User: The target is a HIT family protein from Alcaligenaceae, possibly just one domain of it. Where does this 85-residue minibinder sit?

Target: MDFSPDCPLCTANPDTLLWRDDKLRIIRVDEPRYPGYLRIVWQRHKAEMTDIDPMDRLHLMRTVFQVERLQRTLLRPDKINLASLGNQVPHLHWHLIPRWRGDPCFPDAVWAPPRHDPARAAAWSHACEALAPHVERLHLALSTRGPAAEPPRA

Starting binder: MKLSFKVKDSIIEIEVAKPAEGYLRVSIKHYVDGKFKAEQSQVIKSESTPLVVYGKDKFYKLNVKGLSEEEVAEKIKEILLKALS

Predicted structure:
């Protein structure tokens, strides 16, 4: 099925769109606690990686790796989490989530309950403020040059 | 606001919209030899954030403060005509 009217990912949201081609799009996730969080969304309503042809799988995964490289270079996180889940929204997409040891859920997945520690939360809030210009640089690189953008030298 | 023009083997389609008060959304679609290549999109705070336009090998910064959607689209066209010629 190439479109489902009840699927929130079938129609692009222009307010979060950074870049697209004819097969996929890269969107920002506006989650202040996880700076640099991105999704790569397949254009057509497909459920699984094996529902798209082999060349499209390669194109999608190449795009994921290109975007991860930009996230690593511009944000320098402790880890990147790459995940294709879809239990709530079965439209094929990949999460690309920069992680730091101080983020709310580390080492657990971002969907786990956050740690209840006010000092940790305050330190993380300051770290997010420091990361904001770098997140803007990441978004700019994607929105003007796409996933193949060369990261600027430090 | 939508604006379209041709330069060499490219067709460029620019859309400028106001998703909220004080914000602009700018979309640039690029077609080469009649085939869609890509769409690039920015949402900026119009009073404080310059719009960045990528033209081939360099970025151009455009101050959009006080400009209408039409004026923004025309200035992007001017930049890209020069950059892609």
């Amino acid at each position: 099925m190439d479109f489902s009217p009840d699927c929130p990912l079938c129609t692009a949201n222009p307010d979060t769109l950074l870049w697209r081609d004819d097969k996929l799009r890269i969107i920002r996730v506006d989650e202040p606690r996880y700076p640099g969080y991105l999704r790569i969304v397949w254009q057509r309503h497909k459920a699984e990686m094996t529902d798209i042809d082999p060349m499209d799988r390669l194109h999608l995964m190449r795009t994921v790796f290109q975007v991860e490289r930009l996230q690593r270079t511009l944000l320098r996180p402790d880890k990147i989490n790459l995940a294709s889940l879809g239990n709530q929204v079965p439209h094929l997409h990949w999460h690309l989530i920069p992680r730091w040891r101080g983020d709310p859920c580390f080492p657990d997945a971002v969907w786990a309950p956050p740690r209840h520690d006010p000092a940790r939360a305050a330190a993380w809030s300051h770290a997010c403020e420091a990361l904001a210009p770098h997140v803007e640089r990441l978004h700019l690189a994607l929105s003007t040059r796409g996933p193949a953008a060369e990261p600027p030298r430090a | 606001m939508k604006l379209s023009f041709k330069v060499k083997d490219s067709i460029i389609e620019i859309e400028v919209a106001k998703p909220a008060e004080g914000y602009l959304r700018v979309s640039i679609k690029h077609y080469v030899d009649g085939k869609f290549k890509a769409e690039q999109s920015q949402v900026i705070k119009s009073e404080s954030t310059p719009l960045v336009v990528y033209g081939k090998d360099k970025f151009y910064k455009l101050n959009v403060k006080g400009l209408s959607e039409e004026e923004v689209a025309e200035k992007i066209k001017e930049i890209l005509l020069k950059a892609l010629s």

Advisor: It sits against the target's strand at Leu18 to Arg20, the neighbouring residues Pro14, Asp15, Leu17, Asp21 and Asp22, and a helix spanning Leu140 to Arg145. All structures here are computed, and each effect comes from comparing predicted interfaces, with nothing measured.

User: What happens if the binder changes Arg25 to Phe and Gln40 to Leu?

Advisor: This design is expected to hurt badly, and it has no reliable bound structure. Arg25 forms a salt bridge with target Asp15, and Gln40 hydrogen-bonds to the backbone of target Thr144. Neither hydrophobic replacement can make those bonds.

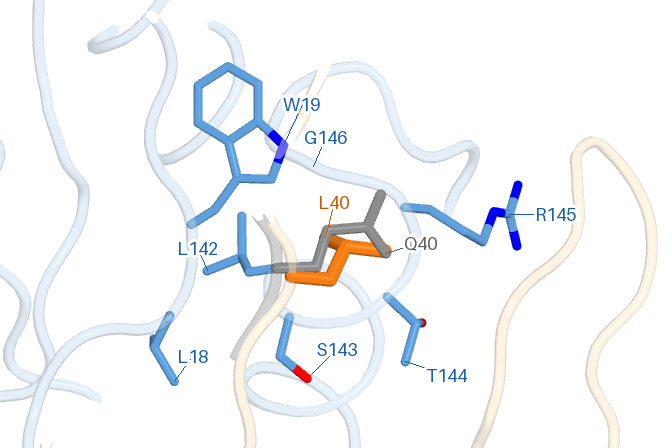
Gln40 to Leu overlaid on the starting pose near target Ser143 and Thr144, with the old side chain gray, the new orange and the target blue. Throughout, dashed lines are the polar contacts of just the one model drawn; the text follows the consensus of the predictions, so the two can differ.

User: And Phe36 to Glu with Gln40 to Asn?

Advisor: The predicted effect is strongly negative, with placement uncertain. Phe36 rests against target Arg20, Asp21 and Asp22, where the aspartates may repel a glutamate. The shorter amide at 40 cannot be judged separately.

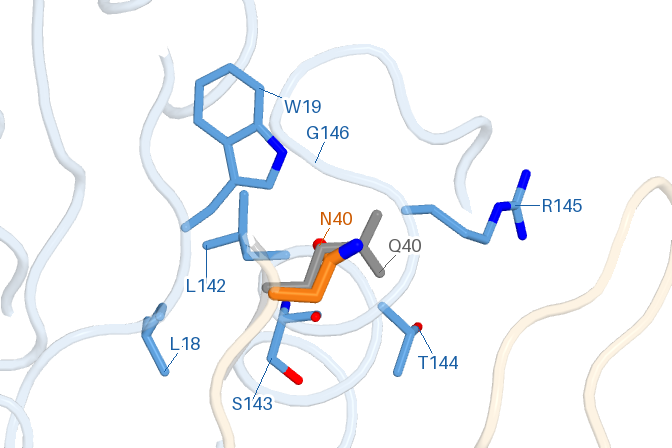
Gln40 to Asn overlaid on the starting pose near target Ser143 and Thr144.

User: What about Arg25 to Phe with Glu39 to Ser?

Advisor: That is predicted to be highly deleterious, and no dependable pose emerges. Glu39 pairs with target Arg20 through both backbone hydrogen bonding and a salt bridge, so this design removes charged partners for both Arg20 and Asp15.

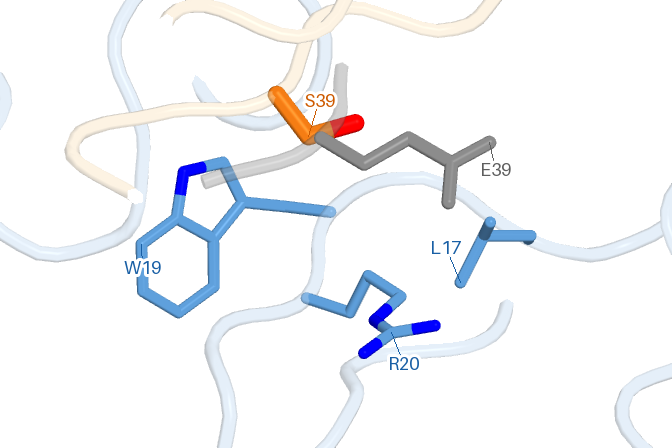
Glu39 to Ser overlaid on the starting pose near target Leu17 and Arg20.

User: Phe36 to Val and Ala38 to Asn?

Advisor: These are expected to hurt greatly, leaving the binding mode unresolved. Valine offers the target's Arg20 to Asp22 less surface than phenylalanine, while asparagine puts a polar group where Ala38 meets target Trp19. Either could matter.

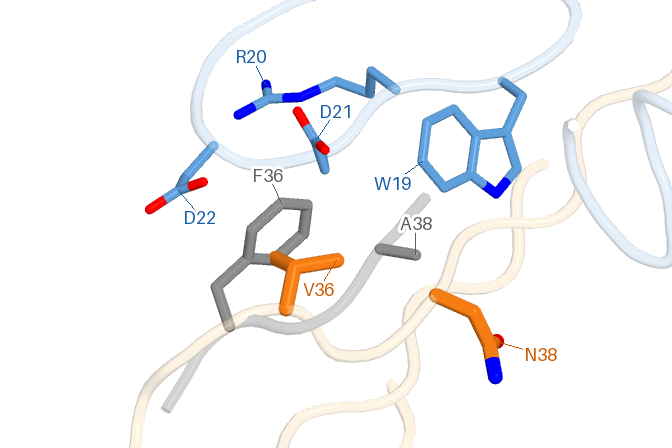
Phe36 to Val and Ala38 to Asn overlaid on the starting pose near target Trp19 to Asp22.

User: How about Ala38 to Arg with Phe59 to Leu?

Advisor: The predicted effect is strongly positive, and this design becomes the current lead. Arg38 keeps the contact with target Trp19, and its long, charged side chain may suit an aromatic ring. Leu59 only grazes target Thr144, whereas Phe59 lies against Thr144 and Arg145. Neither mutation can take sole credit.

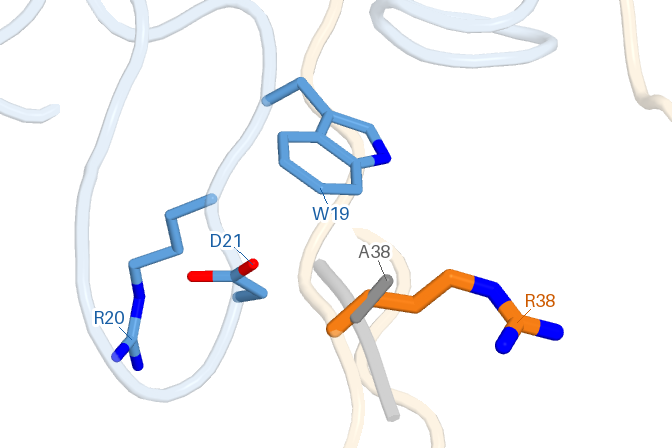
Ala38 to Arg near target Trp19, Arg20 and Asp21.

User: On that lead, what does Glu39 to Ile do?

Advisor: It is predicted to be severely deleterious, with no trustworthy pose. Isoleucine might still touch target Leu17, but it cannot form the salt bridge to Arg20. Since this mutation stands alone, it suggests that the glutamate side chain matters.

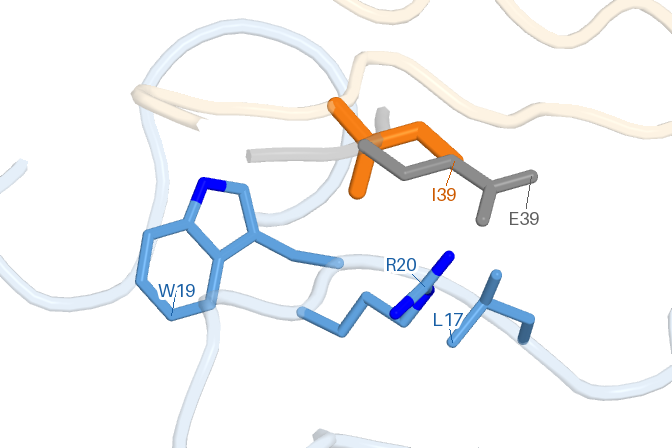
Glu39 to Ile overlaid on the lead's pose near target Leu17 and Arg20.

User: Arg38 to His with Gln42 to His?

Advisor: The pair is expected to hurt considerably. His38 still meets target Trp19, and His42 turns a glancing contact into packing against target Ser143 and Thr144, with a hydrogen bond to Ser143. However, binder Glu39 loses its packing against target Arg20, which may outweigh those gains.

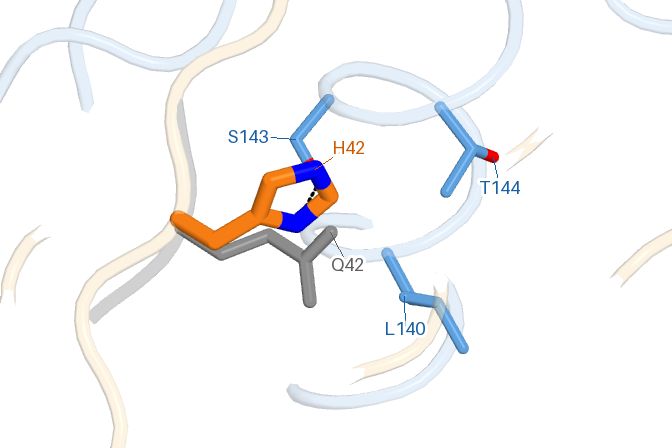
Gln42 to His near target Leu140, Ser143 and Thr144.

User: What of Arg25 to Phe with Glu39 to Asp?

Advisor: The predicted effect is sharply negative, and the binder's position is unclear. Aspartate keeps the charge but may reach target Arg20 poorly, while phenylalanine gives up the salt bridge to target Asp15.

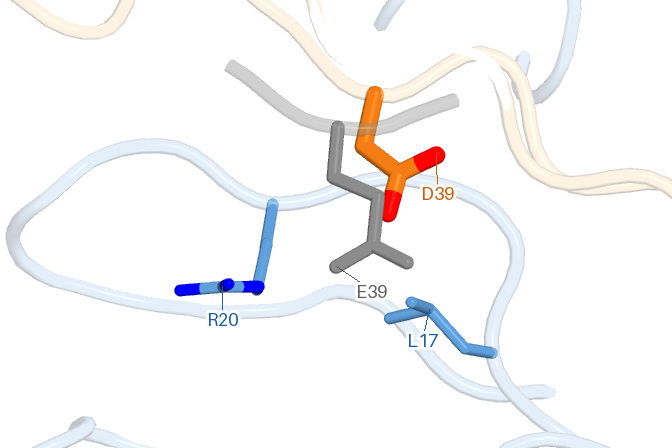
Glu39 to Asp overlaid on the lead's pose near target Leu17 and Arg20.

User: Phe36 to Ile and Lys37 to Asn?

Advisor: This design is predicted to be very deleterious and lacks a convincing pose. Lys37 only brushes the target's Arg20 to Asp22, but Phe36 lies against them, and branched isoleucine may substitute poorly for a flat ring.

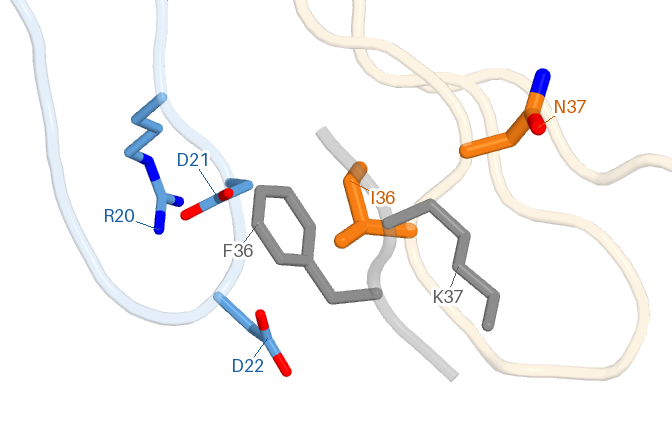
Phe36 to Ile and Lys37 to Asn overlaid on the lead's pose near target Arg20 to Asp22.

User: And Gln40 to Leu by itself?

Advisor: It is expected to hurt badly, with no settled pose. The lead's Gln40 touches target Ser143 and hydrogen-bonds to the Thr144 backbone. Leucine is similar in size but cannot make that bond, which is the likely cost.

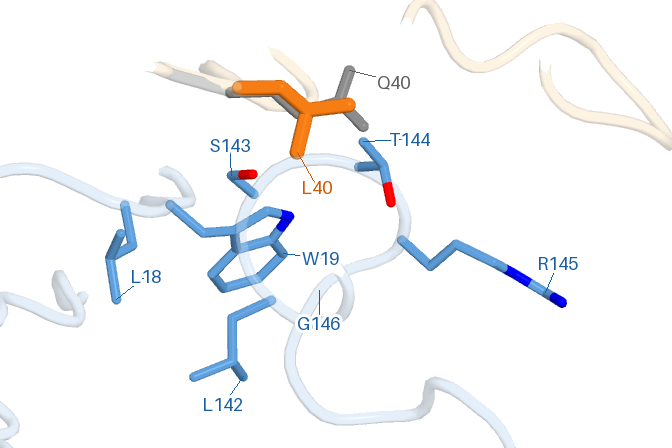
Gln40 to Leu overlaid on the lead's pose near target Ser143 and Thr144.

User: Arg25 to Asn with Glu39 to Asp?

Advisor: A large negative effect is predicted, and the complex is uncertain. Both replacements are polar but shorter, and asparagine is uncharged, so the pairings with target Asp15 and Arg20 may both suffer.

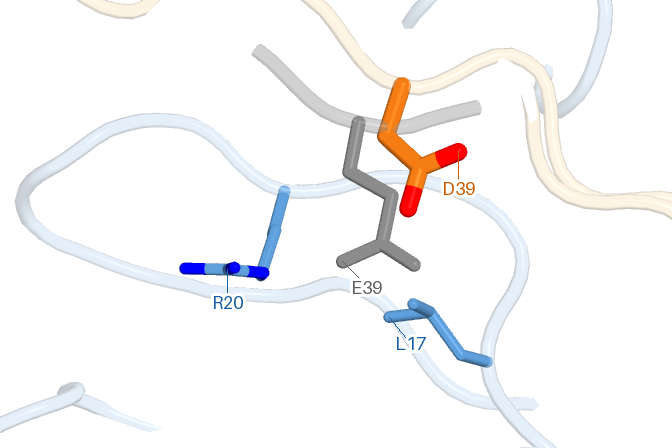
Glu39 to Asp overlaid on the lead's pose near target Leu17 and Arg20.

User: What about Ser41 to Tyr with Gln42 to Phe?

Advisor: These are predicted to be strongly deleterious, leaving no credible pose. Ser41 sits against target Leu17 and shares backbone hydrogen bonding with Leu18, while Gln42 skims the target helix. Bulky rings could crowd that strand pairing.

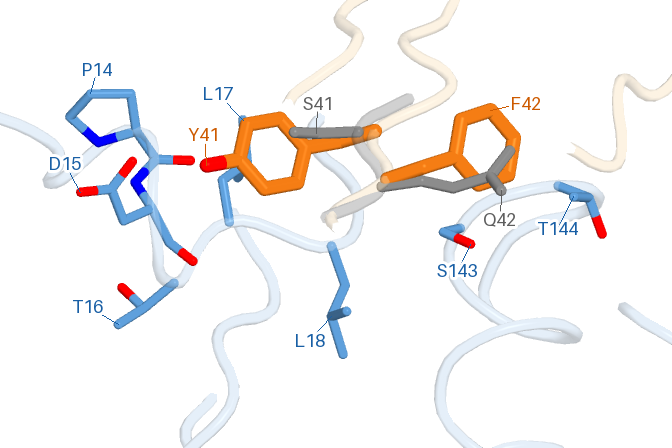
Ser41 to Tyr and Gln42 to Phe overlaid on the lead's pose near target Leu17, Leu18 and Ser143.

User: Phe36 to Val and Arg38 to Ser?

Advisor: The predicted effect is heavily negative, without a reliable placement. Both side chains shrink, probably covering less of the target from Trp19 to Asp22.

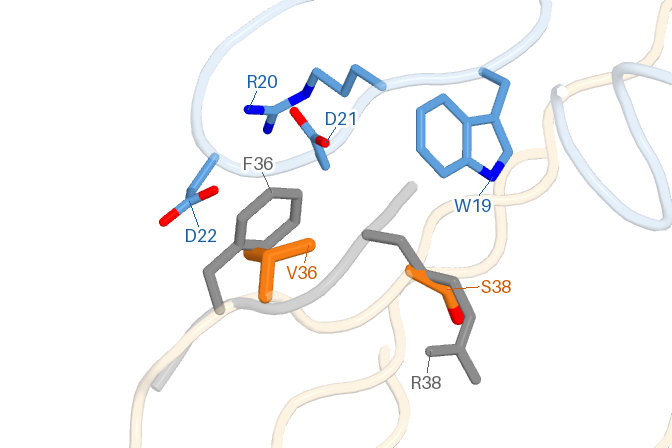
Phe36 to Val and Arg38 to Ser overlaid on the lead's pose near target Trp19 to Asp22.

User: Lys37 to Arg alone?

Advisor: It is expected to hurt greatly, and the pose becomes uncertain. The charge is preserved, and Lys37 makes only light contact with the target's Arg20 to Asp22, so the contacts do not explain this result.

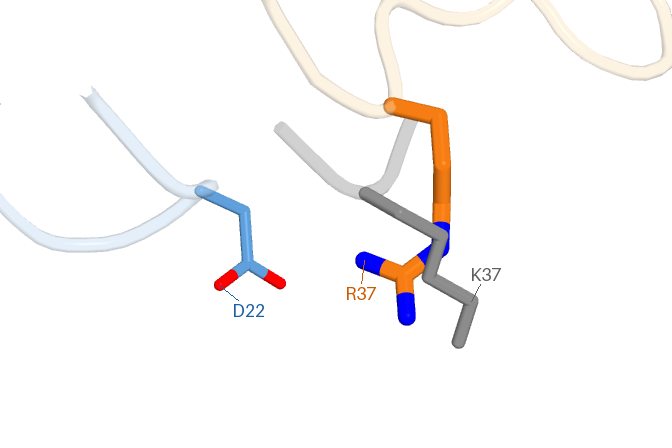
Lys37 to Arg near target Asp22.

User: Phe36 to Val with Arg38 to Asn?

Advisor: This is predicted to be highly deleterious, again with no dependable structure. It removes the ring beside target Arg20 and the long side chain against target Trp19, and their separate costs are unknown.

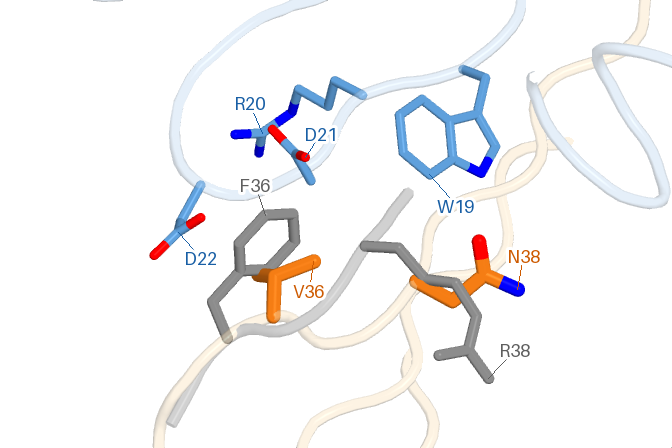
Phe36 to Val and Arg38 to Asn overlaid on the lead's pose near target Trp19 to Asp22.

User: What does Gly55 to Ala do?

Advisor: It is expected to help greatly, and this design becomes the current lead. Neither residue has a steady target contact, so the gain has no direct explanation. Alanine might stiffen the binder strand that carries Tyr54, which touches target Thr144 and Arg145.

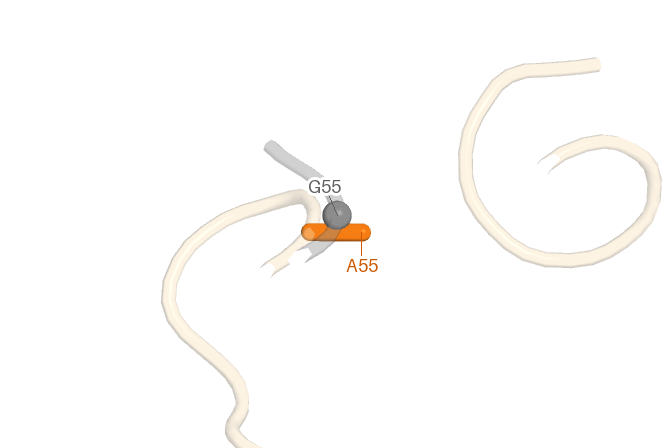
Gly55 to Ala, with no target residue close enough to draw.

User: And Gln40 to Asn with Tyr60 to Thr?

Advisor: The predicted effect is positive, so both carry into the current lead. Asn40 hydrogen-bonds to the backbone of target Ser143 as well as Thr144, where glutamine bonds only to Thr144. Position 60 has no steady target contact either way, but could contribute indirectly. The earlier loss with Asn40 may therefore reflect its partner, Glu36.

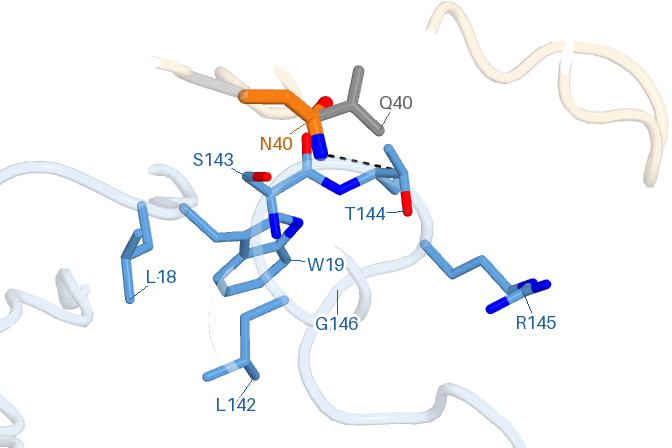
Gln40 to Asn near target Ser143, Thr144 and Arg145.

User: Pro19 to Tyr with Asn40 to Leu?

Advisor: That design is expected to hurt. In a binder loop, Tyr19 goes beyond proline's faint contact, resting on target Asp15 and hydrogen-bonding to Arg28. Leu40 touches target Trp19 and Ser143 to Arg145 but forfeits the hydrogen bonds to the helix backbone. Binder Val43 and Leu59 also lose contact with target Asp15 and Thr144, respectively. The new contacts apparently do not compensate.

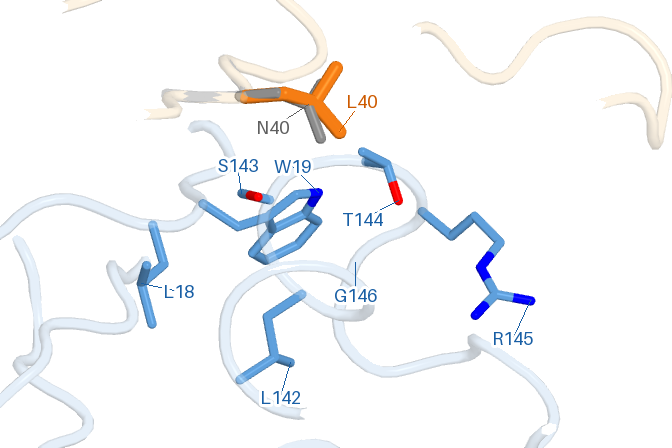
Asn40 to Leu near target Trp19 and Ser143 to Arg145.

User: Glu39 to Phe and Ser41 to Ala?

Advisor: The predicted effect is strongly negative, with no clear pose. Both positions pair with the target's strand through their backbones. Phenylalanine cannot form the salt bridge to target Arg20, while alanine's effect beside target Leu17 is not isolated.

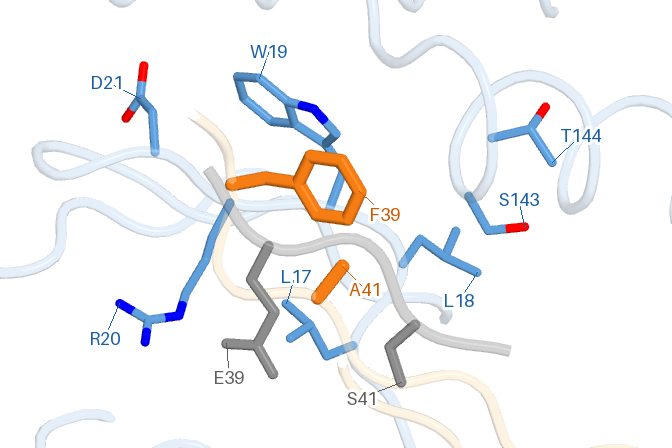
Glu39 to Phe and Ser41 to Ala overlaid on the lead's pose near target Leu17, Leu18 and Arg20.

User: Which design is best overall, and what does this target want?

Advisor: The best combines Ala38 to Arg, Gln40 to Asn, Gly55 to Ala, Phe59 to Leu and Tyr60 to Thr. It is predicted to be far better than the start, with a confidently modelled interface.

Final binder: MKLSFKVKDSIIEIEVAKPAEGYLRVSIKHYVDGKFKRENSQVIKSESTPLVVYAKDKLTKLNVKGLSEEEVAEKIKEILLKALS

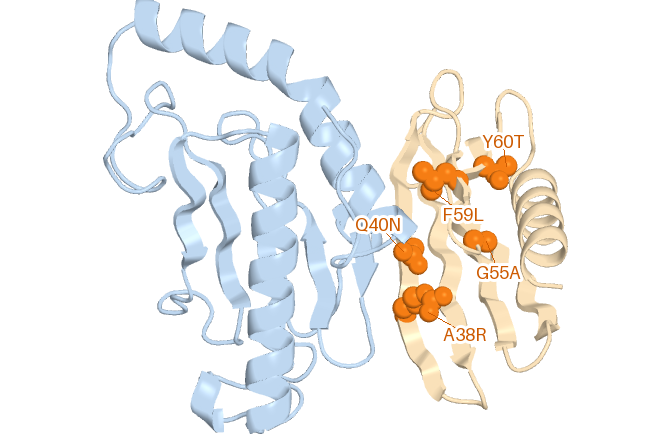
The whole final complex, with the target pale blue, the binder pale orange and side chains that differ from the start as orange spheres.

The predictions favor a binder strand paired with target Leu18 and Arg20 through Ser41 and Glu39. They favor glutamate at 39 for the salt bridge to Arg20, and an amide at 40 for hydrogen bonding to the helix backbone.

Around that core, they favor Arg25 opposite target Asp15, aromatic Phe36 against target Arg20 to Asp22, and Arg38 on target Trp19, though none is tested alone. Binder Val52, Tyr54 and Leu59 supply largely nonpolar cover for the target helix, and Ala55 is favored without touching it.

The predictions argue against hydrophobic replacements at 39 or 40, arginine at 37 and, less certainly, bulky rings at 41 and 42. Extra contacts do not appear to repay the loss of the polar pairings.